Researcher: The target is a STAS/SEC14 domain-containing protein from Alteromonadaceae, possibly just one domain of it, and the binder is a 63-residue minibinder.

Target sequence: MKIFSNPNAKLKSKYGQYQIAVLGSIVGVSAEGMADAAAIERYARDMMDVINSFDGDRWAFLGFLHGSALLTKAGEAELQRSIEWRAKHGMKLGALVIGDTTVQPIVRAQFQRIYDKAGLELGIFTNEEDAIEWLNEKGFES

Starting binder: MPATREERQRLAALALEKMDRLSPPEMRGFLDEIERRYGGSVRELRRVVEFLLAIAEEEERRR

The predicted pose of the binder on its target:
Amino acid sequence: MKIFSNPNAKLKSKYGQYQIAVLGSIVGVSAEGMADAAAIERYARDMMDVINSFDGDRWAFLGFLHGSALLTKAGEAELQRSIEWRAKHGMKLGALVIGDTTVQPIVRAQFQRIYDKAGLELGIFTNEEDAIEWLNEKGFES
Amino acid sequence: MPATREERQRLAALALEKMDRLSPPEMRGFLDEIERRYGGSVRELRRVVEFLLAIAEEEERRR
Repeated sequence: MKIFSNPNAKLKSKYGQYQIAVLGSIVGVSAEGMADAAAIERYARDMMDVINSFDGDRWAFLGFLHGSALLTKAGEAELQRSIEWRAKHGMKLGALVIGDTTVQPIVRAQFQRIYDKAGLELGIFTNEEDAIEWLNEKGFES
Repeated sequence: MPATREERQRLAALALEKMDRLSPPEMRGFLDEIERRYGGSVRELRRVVEFLLAIAEEEERRR
């Protein structure tokens, strides 16, 4: 994916990986796994650094969730807190690209609950082009 | 008999609920039972749940 040719942050571990890239008013994340607490803490710190660089300007999230994106109940709660923090720090909406997996309908419901509680609009897509087109339509550009 | 798409979705929701109450060995017992019943049609679901269990076990070791 072109958005990650020169990422702002990345981590690869035994159980997972993430890349964070900023293109204009879009913060893109590609993620799979992130199995251990250190990886999760590092991801959160890297995201805070990226978001703080916007200095209050509005931005949109573009997430590429590889593998399954299924959350435990505790994982959903943790992500809920993170997304609420991001909403207070300039995030206006999010686009998620997720695969066609056995668990996709549950994952869609999990993320929809999270975004609803945070007061943010969510779009869910199966390919990058549709997600980017939607973000452009909403006024966010690379 | 292979699980239908709808049955797989219900099993995934059930597995997620059980992870809140069951230990990893108990969860693996549940996974063994559904794989015995549905065979390879639930293999993807098993991989997903096993991955979540591995994360939970790793987090317990770090506390």

What is the site like?

Modeller: It combines target loops, including Y15, M34 to D36, S68, L70 to T72 and D100 to T102, with helical residues such as K73, V103, P105, I106 and Q110. All structures and outcomes here are predicted rather than measured, and real binding may differ.

Researcher: What do Q9->R, L16->Y and E17->D in the binder's first helix do, with V49->I in its third?

Modeller: This design is predicted to bind better and becomes the reference. The starting binder has no reliable placement, but now R9 forms a salt bridge with target D100, hydrogen-bonds to Q104 and rests against P105. Binder Y16 lies against target K73, I106 and Q110, with hydrogen bonds to E76 and Q110. Binder D17 and I49 make no lasting contact, so R9 and Y16 are the likelier contributors, though neither is isolated.

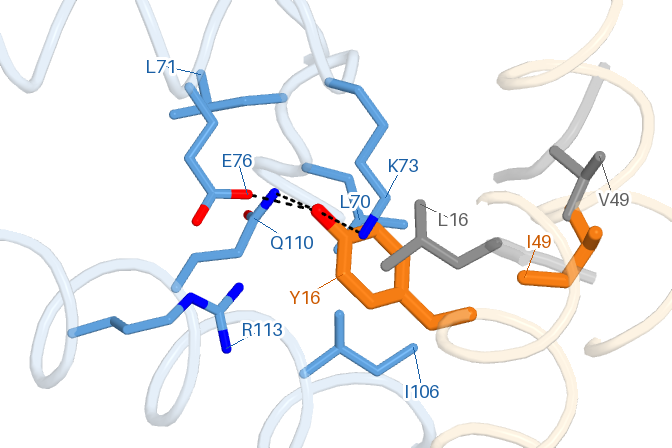
L16->Y and V49->I, with old side chains gray, new ones orange, and target residues including K73, E76, I106 and Q110 blue. Here and below, any dashes link polar atoms that lie close in one sampled model; the text counts only contacts that most of the models share.

Researcher: What about A13->E in the first helix, with V42->I and I55->V in the third?

Modeller: That is a large predicted gain, and all three carry forward. Binder E13 sits against target I106, which alanine only grazed. The smaller V55 keeps target T72 but leaves Y15 and M34, while binder position 42 stays out of contact. Binder R9 trades target Q104 for T102 and the T101 backbone, and binder Y16 gains target L70 while losing E76. The fit may improve overall, but no single mutation can take the credit.

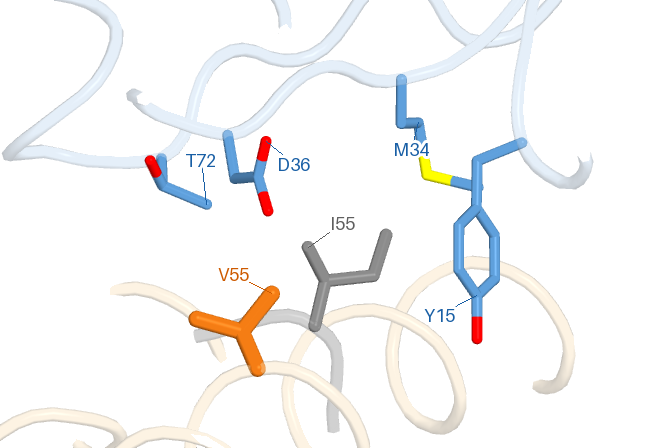
I55->V beside target Y15, M34, D36 and T72.

Researcher: How does R9->Q fare with L52->Y in the third helix?

Modeller: It is expected to be a much weaker binder, so the reference stays. Glutamine, shorter and neutral, retains target P105 but loses the D100 salt bridge, T101 and T102. Binder L52 only brushed target L70, whereas Y52 reaches T72 and the K73 backbone. The binder also shifts, bringing its E59 near the like-charged target D36. Either mutation could be responsible.

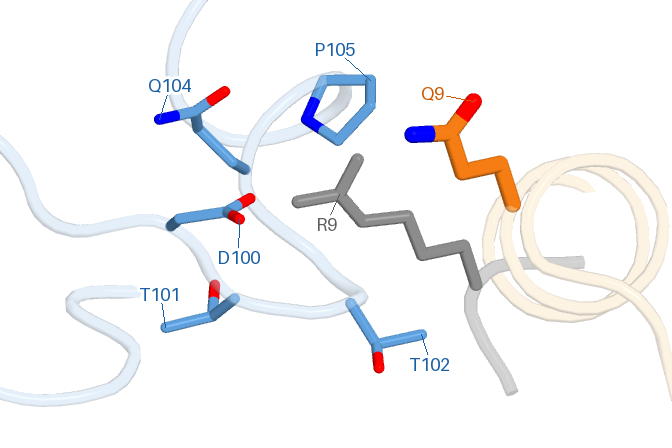
R9->Q beside target D100, T101, T102 and P105.

Researcher: And F51->R alone, in the third helix?

Modeller: It is predicted to bind worse than the reference. The phenylalanine lies among target Y15, M34, A35, D36 and T72, and arginine keeps only M34. The binder moves, and its R9 leaves target T101 and T102 and approaches the like-charged R108. A flexible, charged side chain probably cannot cover this patch as a flat, nonpolar ring does.

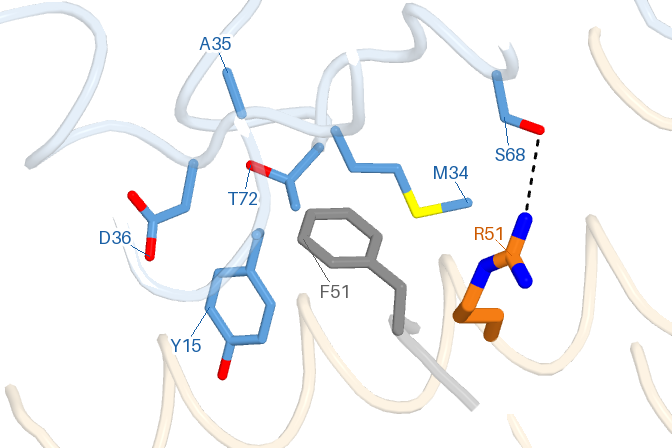
F51->R among target Y15, M34, A35, D36 and T72.

Researcher: What happens with Y16->L and, in the third helix, E44->A?

Modeller: The pair is predicted to be very damaging. The binder no longer settles reliably on the target. In the reference, its Y16 hydrogen-bonds to target Q110 and the backbone of L71 and K73, while its E44 bonds to target S68 and T102. Neither new side chain can form such bonds, although the two losses cannot be separated.

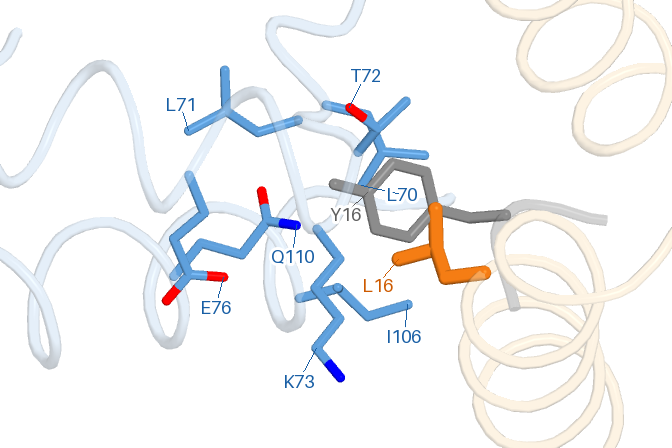
Y16->L with target L70 to K73, I106 and Q110.

Researcher: Suppose R8->E and R9->K in the first helix come with F51->L?

Modeller: That design is predicted to bind much worse. Binder position 8 skims target T102 either way. Binder K9 preserves the salt bridge to target D100 and contact with P105, but loses T101 and T102, while binder L51 holds only target M34. Keeping the charge at one position and the hydrophobicity at the other does not preserve their contacts, so shape probably matters too.

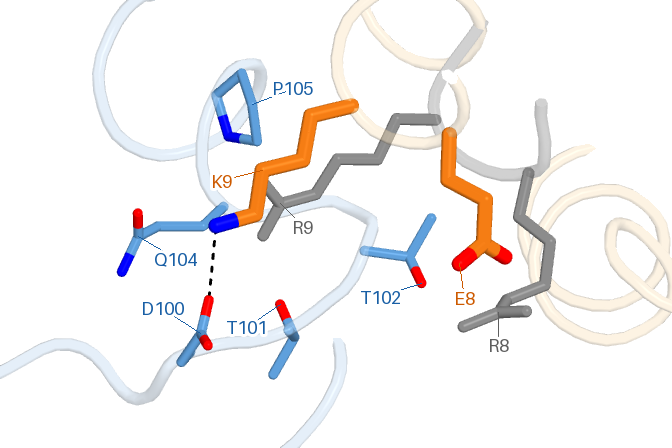
R9->K and R8->E near target D100, T101, T102 and P105.

Researcher: What does M19->A in the first helix do?

Modeller: It is predicted to be advantageous and joins the reference. Neither methionine nor alanine touches the target consistently, so the contacts do not explain the gain.

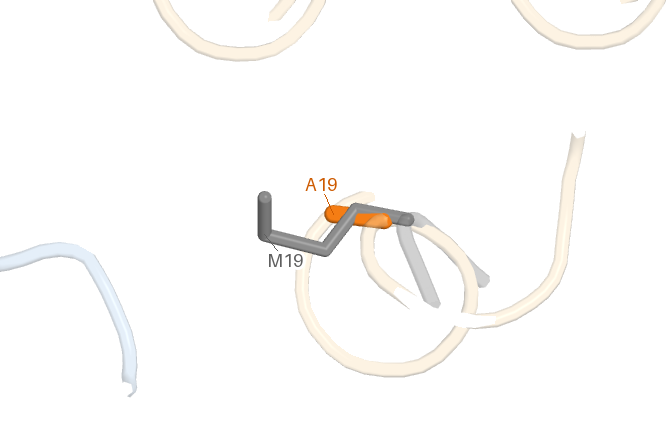
M19->A, with no target residue near enough to draw.

Researcher: How about R9->L with E44->L, F51->I and A54->Y in the third helix?

Modeller: The result is a large predicted loss. No dependable binding arrangement remains. Leucines cannot supply binder R9's salt bridge to target D100 or binder E44's hydrogen bonds to target S68 and T102. The ring at 51 also goes, and a bulky tyrosine replaces an alanine that just reached target Y15. Any of these could contribute.

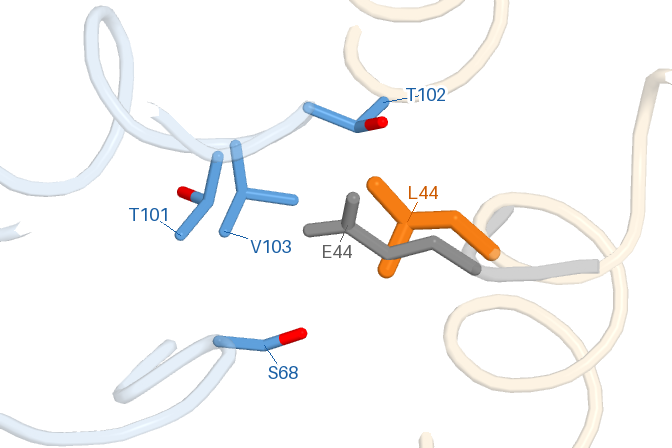
E44->L, overlaid on the earlier design's pose, with target S68 and T101 to V103.

Researcher: And Y16->A with D17->E?

Modeller: A much weaker binder is expected. Its position on the target becomes uncertain. Binder D17 only grazed target K73, and glutamate keeps its charge. Alanine, however, removes the ring lying against target L70, T72, K73 and I106, along with its hydroxyl, making that mutation the likelier cause.

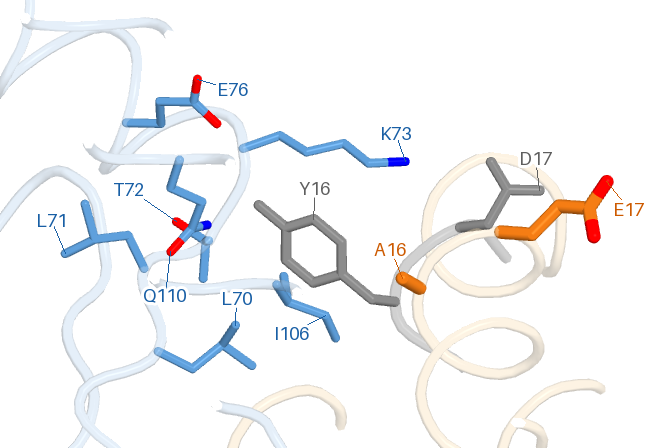
Y16->A and D17->E, overlaid on the earlier design's pose, with target L70 to K73, I106 and Q110.

Researcher: What comes of R9->E with Y16->Q?

Modeller: Together they are predicted to bind far worse. Binder E9 keeps only target P105, and its negative charge cannot pair with D100. Binder Q16 retains a hydrogen bond to the target's L71 backbone but none of tyrosine's packing, suggesting that polarity alone does not replace the ring.

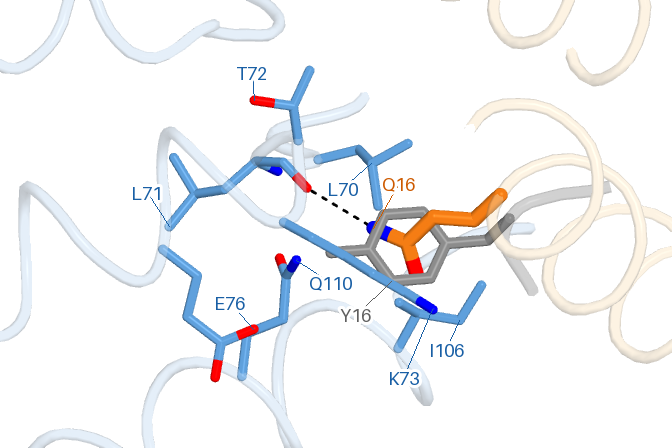
Y16->Q beside target L70 to K73, I106 and Q110.

Researcher: What about R47->E and L53->I, both in the third helix?

Modeller: This is expected to be a stronger binder, and it becomes the reference. Binder position 47 brushes target M34 before and after, and 53 has no persistent contact in either form. The contacts leave this gain unexplained.

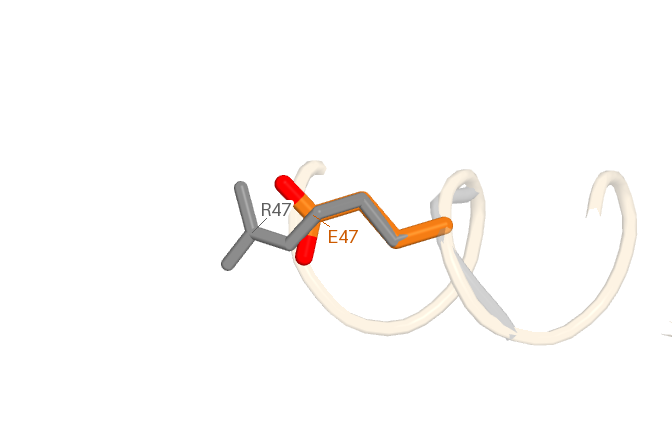
R47->E, with no target residue close enough to show.

Researcher: How do A12->P and D20->S in the first helix compare?

Modeller: They bring a large predicted loss. Binder A12 lightly touched target T102, V103 and I106, whereas proline presses against T102. Binder S20 still meets target K73 but lacks aspartate's salt bridge. Binder R5 and R9 also lose their salt bridges to target D100. Proline may distort the helix, though its effect cannot be separated from the lost charge.

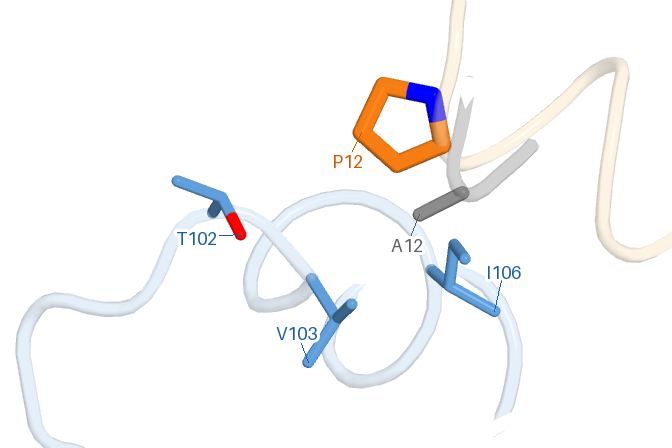
A12->P near target T102, V103 and I106.

Researcher: And E13->D, D20->S, E44->D and L52->Q together?

Modeller: That combination is predicted to be highly damaging. The binder cannot be placed with confidence. The shorter aspartates may fall short of target I106 from position 13, and of target S68 and T102 from 44. Serine again removes the charge facing target K73, and glutamine puts a polar group near L70. Their individual shares are unknown.

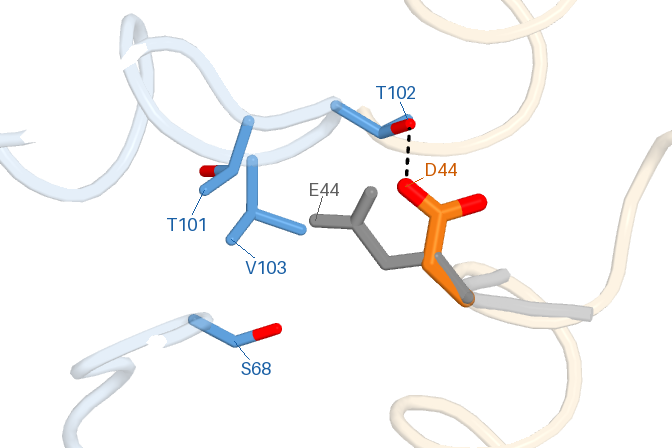
E44->D with target S68, T101, T102 and V103.

Researcher: What does V48->W do on its own, in the third helix?

Modeller: The design is predicted to bind much worse. Tryptophan keeps valine's contacts with target M34 and V103 and adds L70. Meanwhile binder Y16 loses target L70, its hydrogen bond to the L71 backbone, and the bond from its own backbone to K73. The larger ring seems to crowd the tyrosine, gaining contact at a neighbour's expense.

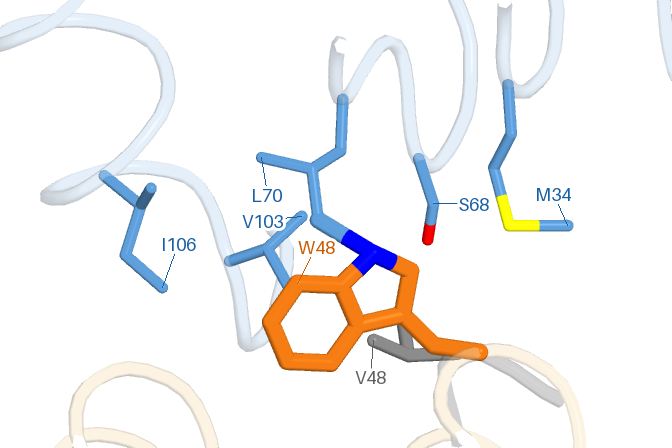
V48->W among target M34, L70, V103 and I106.

Researcher: What about M1->P in the opening loop, with A12->G and E47->A?

Modeller: That is a predicted loss. Binder position 1 stays off the target, and 47 still skims target M34. Of alanine's light contacts, binder G12 keeps only target I106. Binder L45 gains target T102, but binder Y16 loses target T72 and its own backbone's bond to K73. Glycine may loosen the helix, though this design does not isolate it.

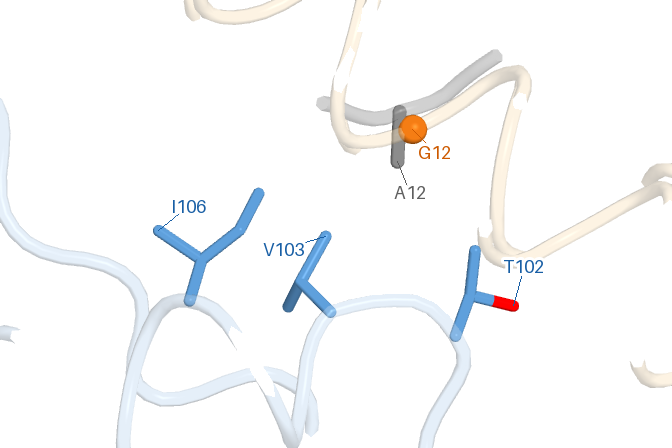
A12->G beside target T102, V103 and I106.

Researcher: And E44->Y with F51->H?

Modeller: It is expected to be a far weaker binder. No convincing docked arrangement emerges. Tyrosine probably cannot reproduce the carboxylate's hydrogen bonds to target S68 and T102, and histidine offers a smaller, more polar ring to the patch around target M34. Either or both could matter.

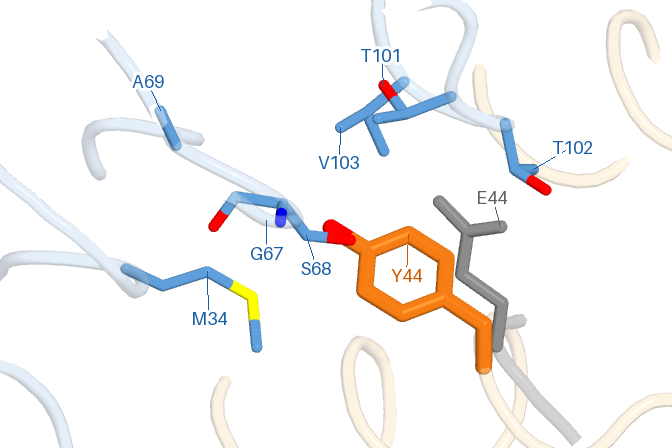
E44->Y, overlaid on the earlier design's pose, with target M34, S68 and T101 to V103.

Researcher: Which design is best overall?

Modeller: It carries Q9->R, A13->E, L16->Y, E17->D, M19->A, V42->I, R47->E, V49->I, L53->I and I55->V. It is predicted to bind far better than the start, with a confidently modelled interface.

Its sequence: MPATREERRRLAELAYDKADRLSPPEMRGFLDEIERRYGGSIRELREVIEFLIAVAEEEERRR

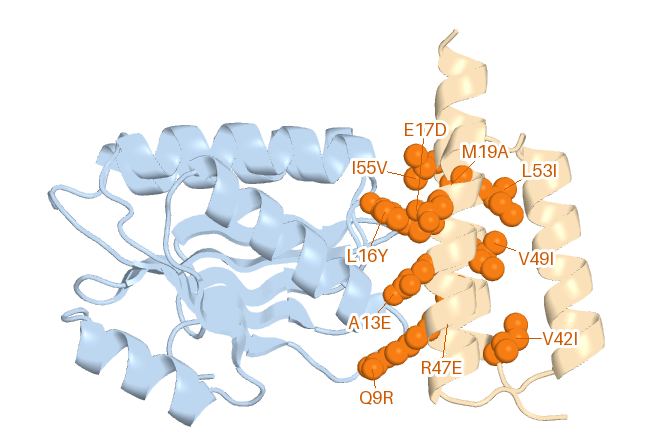
The whole final complex, with the target pale blue, the binder pale orange, and side chains that differ from the start as orange spheres.

Researcher: So what does this target want from a binder?

Modeller: On the binder's first helix, the predictions favor arginine at 9 for target D100 and its loop, and tyrosine at 16 for packing and hydrogen bonding around target L70 to K73, I106 and Q110. Binder R5, E13 and D20 support these by meeting target D100, I106 and K73, respectively.

On the third helix, they favor glutamate at 44 for target S68 and T102, compact valine at 48 against target M34 and V103, and phenylalanine at 51 across target Y15, M34, A35 and T72. Binder V55 adds contact with target D36 and T72.

Single mutations argue against tryptophan at 48 and arginine at 51. Combined mutations argue, less directly, against replacing binder R9, Y16, D20 or E44, even with similar residues, and against proline or glycine at 12. Positions away from the interface also deserve attention, since alanine at 19 gives a predicted gain without steady target contact.